# Fitting an antibody to APE_0207

The surface this antibody covers is a run of loops, mixing charged and hydrophobic residues, with helical stretches before and after it in the sequence. It belongs to the target, UPF0148 protein APE_0207 from Aeropyrum pernix. The binder is an Fv, made of paired heavy-chain and light-chain variable domains.

Target sequence: MGGEGPGSDDIVKKMAQLMMQGAVMLDKTCPADGLPLFKLKTGDVVCPVHGKVVIVASDEEARDVEVEEIIREVRYRAARNVMKGLEEDNVDTVSKWLGVLETAERILAIRRGSRQGQGSVRGEGRESK

Starting Fv: VH: QVQLVQSGAEVKKPGASVKVSCKASGYTFTLYIMNWVRQAPRQGLEWMGMIIPGINITRYAQKFKDRVTMTRDTSTSTVYMELSSLRSEDTAVYYCARVKPSPDEPATFDYWGQGTLVTVSS VL: DIVMTQTPLSLSVTPGQPASISCRSSESLLYVRFGAALYWYLHKPGQPPQLLIYLASNRASGVPDRFSGSGSGTDFTLKISRVEAEDVGVYYCMQTSTMPQTFGGGTKVEIK

A model of the two together, with the target as the first chain:
Amino acid sequence: MGGEGPGSDDIVKKMAQLMMQGAVMLDKTCPADGLPLFKLKTGDVVCPVHGKVVIVASDEEARDVEVEEIIREVRYRAARNVMKGLEEDNVDTVSKWLGVLETAERILAIRRGSRQGQGSVRGEGRESK
Amino acid sequence: QVQLVQSGAEVKKPGASVKVSCKASGYTFTLYIMNWVRQAPRQGLEWMGMIIPGINITRYAQKFKDRVTMTRDTSTSTVYMELSSLRSEDTAVYYCARVKPSPDEPATFDYWGQGTLVTVSS
Amino acid sequence: DIVMTQTPLSLSVTPGQPASISCRSSESLLYVRFGAALYWYLHKPGQPPQLLIYLASNRASGVPDRFSGSGSGTDFTLKISRVEAEDVGVYYCMQTSTMPQTFGGGTKVEIK
Repeated sequence: MGGEGPGSDDIVKKMAQLMMQGAVMLDKTCPADGLPLFKLKTGDVVCPVHGKVVIVASDEEARDVEVEEIIREVRYRAARNVMKGLEEDNVDTVSKWLGVLETAERILAIRRGSRQGQGSVRGEGRESK
Repeated sequence: QVQLVQSGAEVKKPGASVKVSCKASGYTFTLYIMNWVRQAPRQGLEWMGMIIPGINITRYAQKFKDRVTMTRDTSTSTVYMELSSLRSEDTAVYYCARVKPSPDEPATFDYWGQGTLVTVSS
Repeated sequence: DIVMTQTPLSLSVTPGQPASISCRSSESLLYVRFGAALYWYLHKPGQPPQLLIYLASNRASGVPDRFSGSGSGTDFTLKISRVEAEDVGVYYCMQTSTMPQTFGGGTKVEIK
């Protein structure tokens, strides 16, 4: 029983899996769990447990990132609910959630356009040597 | 229950090397991160590096990168820190300290070894 | 490396009076949703360091509520509302955002 939780065993294995998949372990760490962050071949910086993370310079920038994350989650859930509506042959459910999906995509597109000149300084984890 | 027991004090001459051991018990050795931290007399704490024994990954502070090697023996649940080309300013108490990677709790140094005094006398 | 600058170097405090310790990092320690990767430890001779505050503002389990942490980005403060004899020791801030993890230089707290 030792004091290990199920998450400890899985976490070390997740780190090994990321390394085997070609992810590069960075010298940045996740503030919530202290694990090394990893840069994926896609360019994303992830915590093995918490997924994608974003390092920012200010609280204002942090809030802007959080709003975008919420909208991305809405987009994801709307797409899933469209699938549920299709499984049930419910055209009203499909139509409603397609509308939500479209709104989320439009909001994200607007935000990308408005911050293009600022995104180059947005926090990315630095690679560990 | 959890214990980190370090090897005894050592006296070394400048230019020599020292290898400090840290034997872990009371937990599954391969599921945690082991760190080395030192404290020179009348000075603050200094992180030297870490090892993840389960996958044999190390990271070293740049200051020590050319002189430190951290290894482990999973059959004895022991980590080792070897520091070479010793100087008088390497005189310090050297600690091993455990970090539990957990999705639900902050990562902190939750258990420490008793410390190993290494004296480098010229 | 991230440099952690801690002030003052020492405090001599009348029992029952407040104490305040400042810590500044050379880089932002701020992460979206998680707060800042900034920790406060108390180190007493002959004992391992004791965690007081994690993620800048959260008290560790068993730590009295007279200890509080605050700050964001690069500037952080540890406050002790009423210093007691058991609070004597050297206080360190530590960042865990970037390896090497680095400590502040320490603040020695003493009772007058």

All structures and outcomes here come from computation, and no affinity has been measured. Residues are numbered sequentially along each chain, not by an antibody scheme. Each variant is made from, and compared with, the best design so far, called the template.

## The heavy-chain loops CDR-H1 and CDR-H3

Problem. What does heavy-chain P103M, in CDR-H3, do to predicted binding?

Solution. The variant scores about level with the template. Proline rests against target V49; the longer, flexible methionine keeps that contact and reaches target P6. Heavy-chain L31 and Y32 also gain hydrogen bonds to target S8 and E4, respectively. These additions bring no clear advantage, so the swap is dropped.

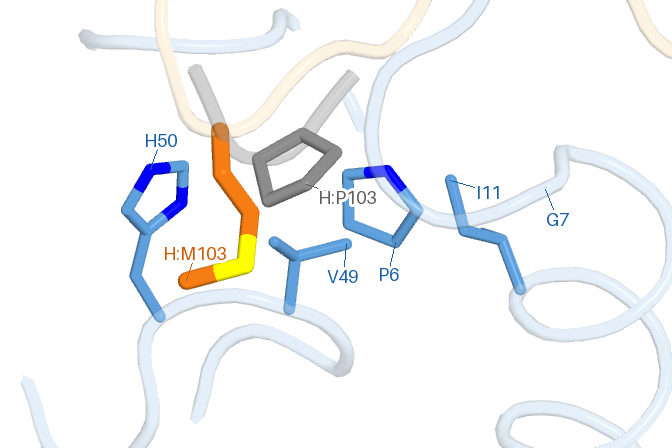
Heavy-chain P103M, with the old side chain in gray, the new one in orange, and target P6, G7, I11, V49 and H50 in blue. Dashes in these pictures mark polar contacts in a single prediction; the description keeps to bonds found in a majority of the models.

Problem. Heavy-chain T28A removes a hydroxyl from CDR-H1. How does it fare?

Solution. Computed binding is essentially unchanged. Threonine hydrogen-bonds to target E4 through both side chain and backbone, whereas alanine has no lasting contact. Contacts shift elsewhere too, including a new salt bridge from heavy-chain R59 to target E127, so the E4 bonds may be dispensable or compensated. The template stays.

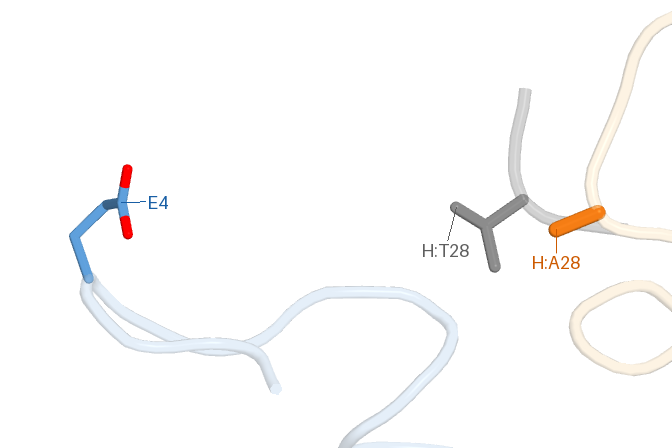
Heavy-chain T28A beside target E4.

Problem. What follows when heavy-chain P103Y puts an aromatic ring in CDR-H3?

Solution. The variant scores about the same as the template. Tyrosine keeps proline's contact with target V49, adds G7 and I11, and hydrogen-bonds to K14 and, through its backbone, H50. As with methionine, touching more of the target from here earns little, and proline remains.

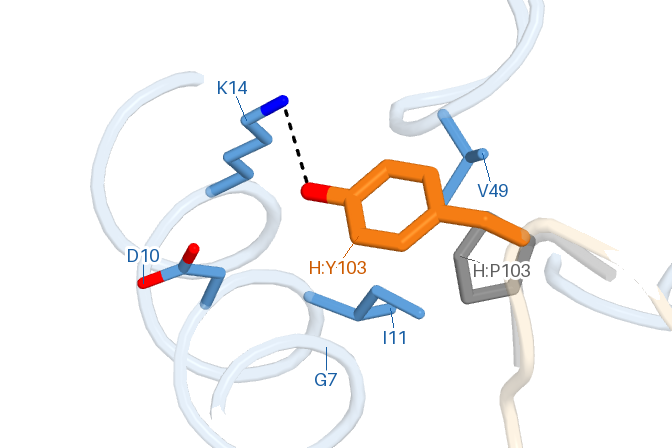
Heavy-chain P103Y with target G7, D10, I11, K14 and V49.

Problem. Heavy-chain L31D replaces a hydrophobic CDR-H1 residue with an acid. What is the result?

Solution. Predicted binding holds steady. Leucine lies against target S8 and D9, while aspartate hydrogen-bonds to the backbone of S8. Elsewhere, some heavy-chain contacts form and others, including those with target M15 and M25, disappear. The exchange appears roughly even, and the swap is not kept.

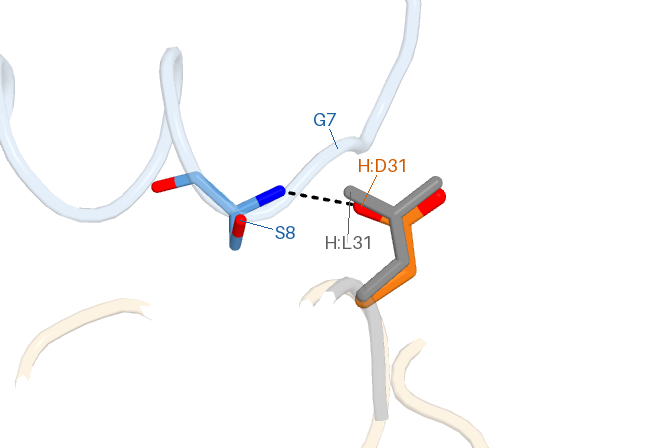
Heavy-chain L31D near target G7 and S8, with the old binder laid onto the new pose.

Problem. How does heavy-chain P101Y, in CDR-H3, compare with the template?

Solution. It is predicted to bind more tightly. Proline touches target I11 and L35, whereas tyrosine lies against D33. Heavy-chain I33 now meets target L35, and heavy-chain I52 meets target P36. Trading a constrained proline for a broad ring may let the heavy chain settle better over this target loop. The variant becomes the template.

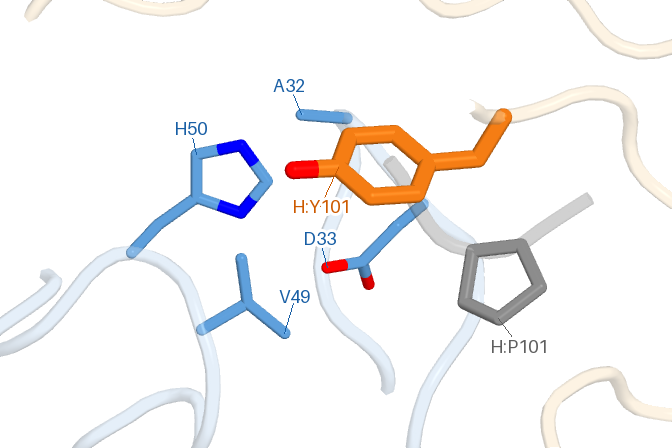
Heavy-chain P101Y with target A32, D33, V49 and H50, the old binder superimposed on the new pose.

## The light-chain loop CDR-L1

Problem. Light-chain F34Y adds a hydroxyl to a CDR-L1 ring. What happens?

Solution. Computed binding hardly moves. Both rings cover target P31 and A32, although tyrosine gives up phenylalanine's contact with H50. Their shared flat face, well suited to lying against proline, may be what counts. The template keeps phenylalanine.

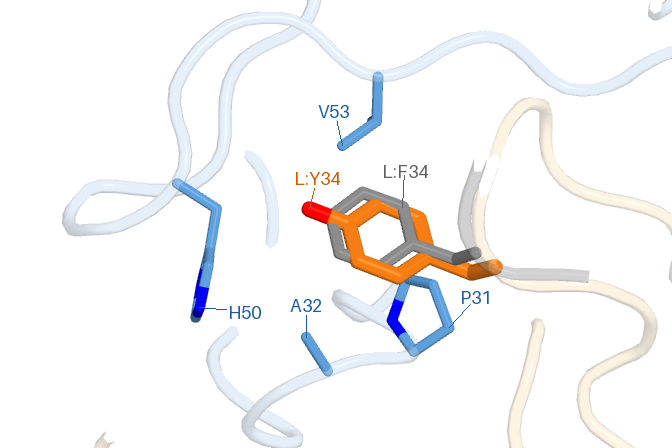
Light-chain F34Y with target P31, A32, H50 and V53.

Problem. What is the effect of light-chain S28L, earlier in the same loop?

Solution. The variant scores far below the template. Serine hydrogen-bonds to the backbone of target V56 and sits against A57. Leucine is bulkier and has no hydroxyl to make that bond, which plausibly explains the drop. The variant cannot be placed reliably on the target, however, so its contacts are unknown. Serine stays.

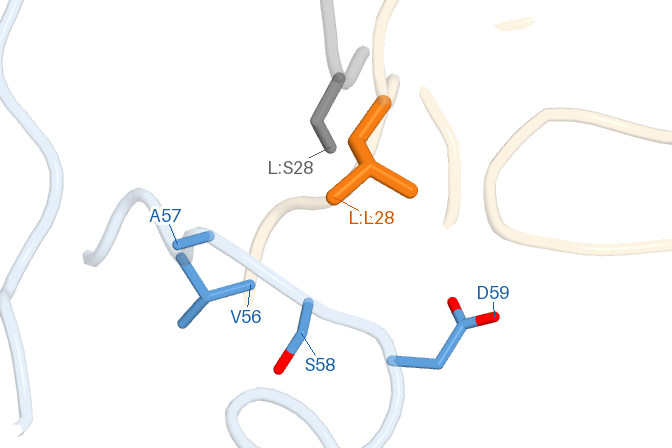
Light-chain S28L with target V56, A57, S58 and D59.

Problem. Light-chain V32S puts a small polar residue in CDR-L1. How does it fare?

Solution. The swap is predicted to diminish binding sharply. Valine makes a backbone-to-backbone hydrogen bond with target V54 and nestles among V54, V56, A62, V65 and E66. No dependable bound model emerges for serine, but it probably leaves this largely hydrophobic pocket underfilled, with a hydroxyl that is costly to bury. Valine is retained.

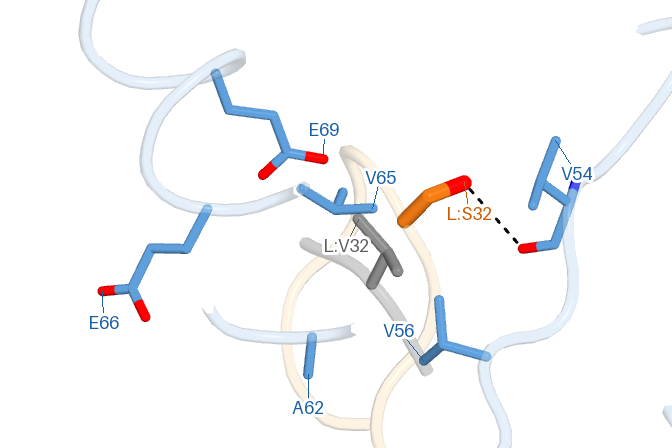
Light-chain V32S with target V54, V56, A62, V65, E66 and E69.

## CDR-H2, CDR-H3 and CDR-L1

Problem. What comes of combining heavy-chain I52K/K100N, in CDR-H2 and CDR-H3, with light-chain F34Y?

Solution. Computed binding goes up. Heavy-chain residue 52 shifts its contact from target P36 to L35, which lysine's long hydrocarbon stem can suit. Heavy-chain K100 only grazes target A32, and its replacement has no persistent partner. Light-chain Y34 again keeps target P31 and A32 while losing H50. Nearby, heavy-chain I57 moves from target M25 to M15.

Light-chain F34Y alone makes little difference, which suggests a role for the heavy-chain swaps or the combination, but no single swap can take the credit. All three enter the template.

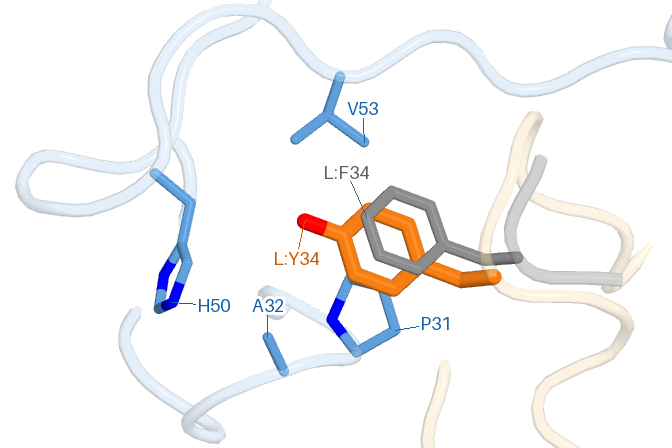
Light-chain F34Y with target P31, A32, H50 and V53.

Problem. Heavy-chain G54D adds an acidic side chain to CDR-H2. What does it do?

Solution. It is predicted to boost binding slightly. Glycine scarcely reaches target S8, while aspartate rests against it and forms a hydrogen bond. A carboxylate is a good acceptor for a serine hydroxyl, and this pairing likely supplies the small gain. The swap is carried forward.

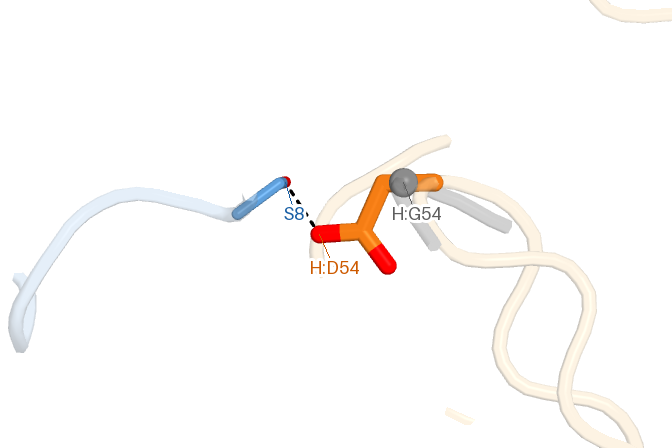
Heavy-chain G54D beside target S8.

Problem. How does heavy-chain V99A, at the start of CDR-H3, compare?

Solution. It scores on a par with the template. Neither valine nor alanine keeps hold of the target, so the changes elsewhere are presumably indirect. Heavy-chain R72 gains a salt bridge to target E4, while heavy-chain A107 loses its backbone bond to target P31. Such shifts may cancel, and the template stands.

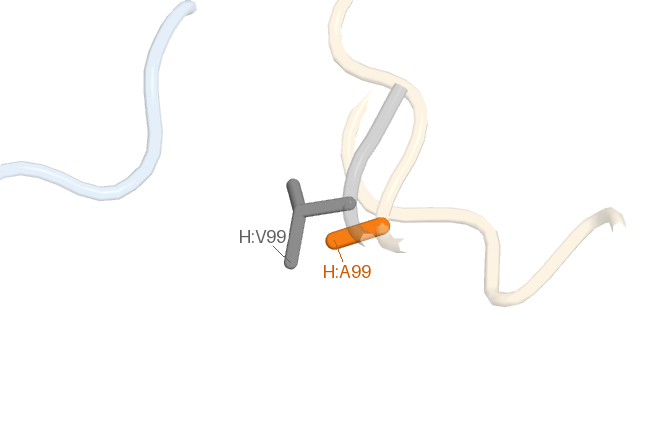
Heavy-chain V99A, with no target residue close enough to be drawn.

## CDR-L3 and the surrounding loops

Problem. Light-chain T96G/T98D/M99L rewrites part of CDR-L3. What is the outcome?

Solution. Computed binding goes down slightly. Light-chain positions 96 and 99 preserve their backbone hydrogen bonds to target T29 and D27. At light-chain position 98, threonine's hydrogen bond to target K28 becomes a salt bridge, but the new aspartate also sits near the like charge of target D27.

Salt bridges from light-chain E27 to target K28 and from heavy-chain R59 to target D27 are lost. Disturbed charge pairing may be the cost, though the swaps are not separated. None is kept.

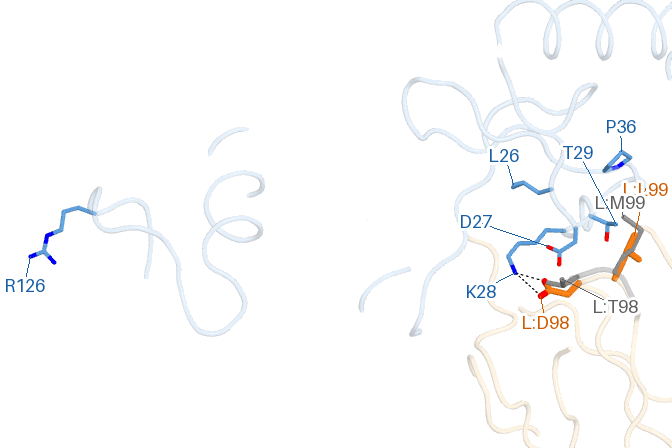
Light-chain T98D/M99L with target L26, D27, K28, T29, P36 and R126.

Problem. What happens when light-chain V32F places an aromatic side chain in CDR-L1?

Solution. The variant is predicted to bind more weakly. Phenylalanine keeps the backbone bond to target V54 and most of valine's neighbours, but loses V56 and reaches E69. Light-chain R33 also stops leaning on target E66. Taken with the serine result, this suggests a pocket that selects for size as well as hydrophobicity. The template keeps valine.

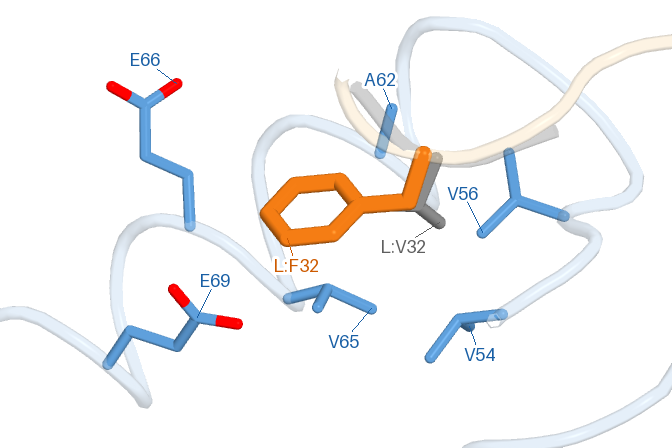
Light-chain V32F with target V54, V56, A62, V65, E66 and E69.

Problem. How do heavy-chain I57L/P103Y, in CDR-H2 and CDR-H3, and light-chain T98E, in CDR-L3, fare together?

Solution. Predicted binding stays about where it is. Heavy-chain residue 57 trades target M15 for M25 and P36. Heavy-chain P103 only brushes target E4, whereas tyrosine lies along E4, G5 and P6 and bonds backbone to backbone with G3. Light-chain E98 replaces threonine's hydrogen bond to target K28 with salt bridges to K28 and R126.

Heavy-chain Y101 does lose target D33, but the contacts do not clearly explain why the gains yield nothing. The template is unchanged.

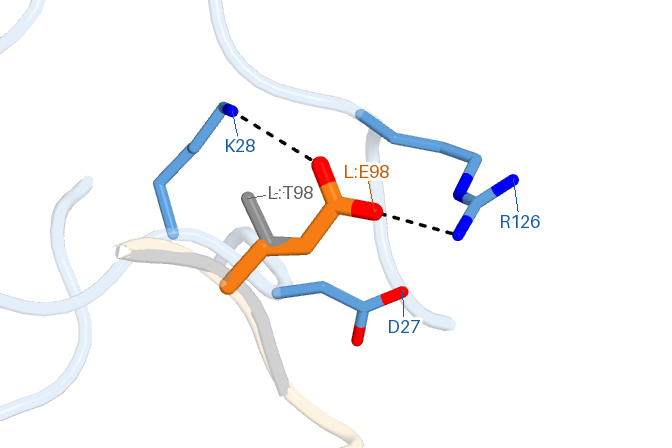
Light-chain T98E with target D27, K28 and R126.

## The whole interface

The best design carries heavy-chain I52K/G54D/K100N/P101Y and light-chain F34Y. It scores far above the starting Fv, and its interface is modelled with moderate confidence.

Final Fv: VH: QVQLVQSGAEVKKPGASVKVSCKASGYTFTLYIMNWVRQAPRQGLEWMGMIKPDINITRYAQKFKDRVTMTRDTSTSTVYMELSSLRSEDTAVYYCARVNYSPDEPATFDYWGQGTLVTVSS VL: DIVMTQTPLSLSVTPGQPASISCRSSESLLYVRYGAALYWYLHKPGQPPQLLIYLASNRASGVPDRFSGSGSGTDFTLKISRVEAEDVGVYYCMQTSTMPQTFGGGTKVEIK

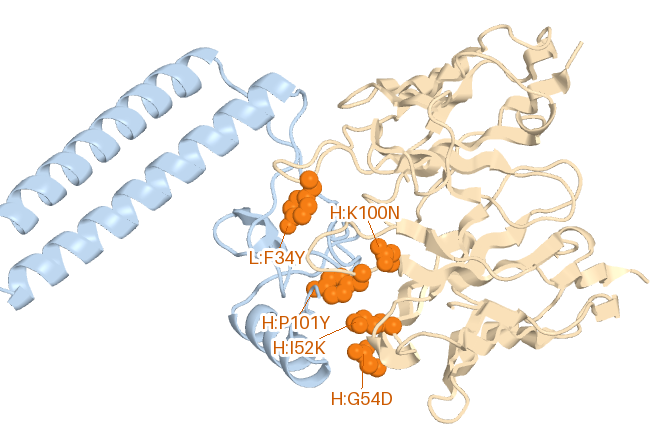
The final complex, with the target in pale blue, the binder in pale orange, and side chains that differ from the start as orange spheres.

The predictions favor a light chain that follows the target's backbone, with CDR-L1 along target V54 to V56 and CDR-L3 along target D27 to T29. Light-chain position 28 appears to need a small hydrogen-bonding residue such as serine, and position 32 a compact hydrophobic one such as valine. At light-chain position 34, either phenylalanine or tyrosine can cover target P31 and A32.

On the heavy chain, they favor tyrosine at 101 against target D33 and, modestly, aspartate at 54 beside target S8. Heavy-chain K52 and N100 are supported only as a set with light-chain Y34. Heavy-chain positions 28, 31, 99 and 103 tolerate the swaps tried without rewarding them, even when contacts are added.

The predictions argue against hydrophobic bulk at light-chain 28, against a small polar or large aromatic residue at light-chain 32 and, more tentatively, against CDR-L3 changes that disrupt the existing salt bridges to target D27 and K28.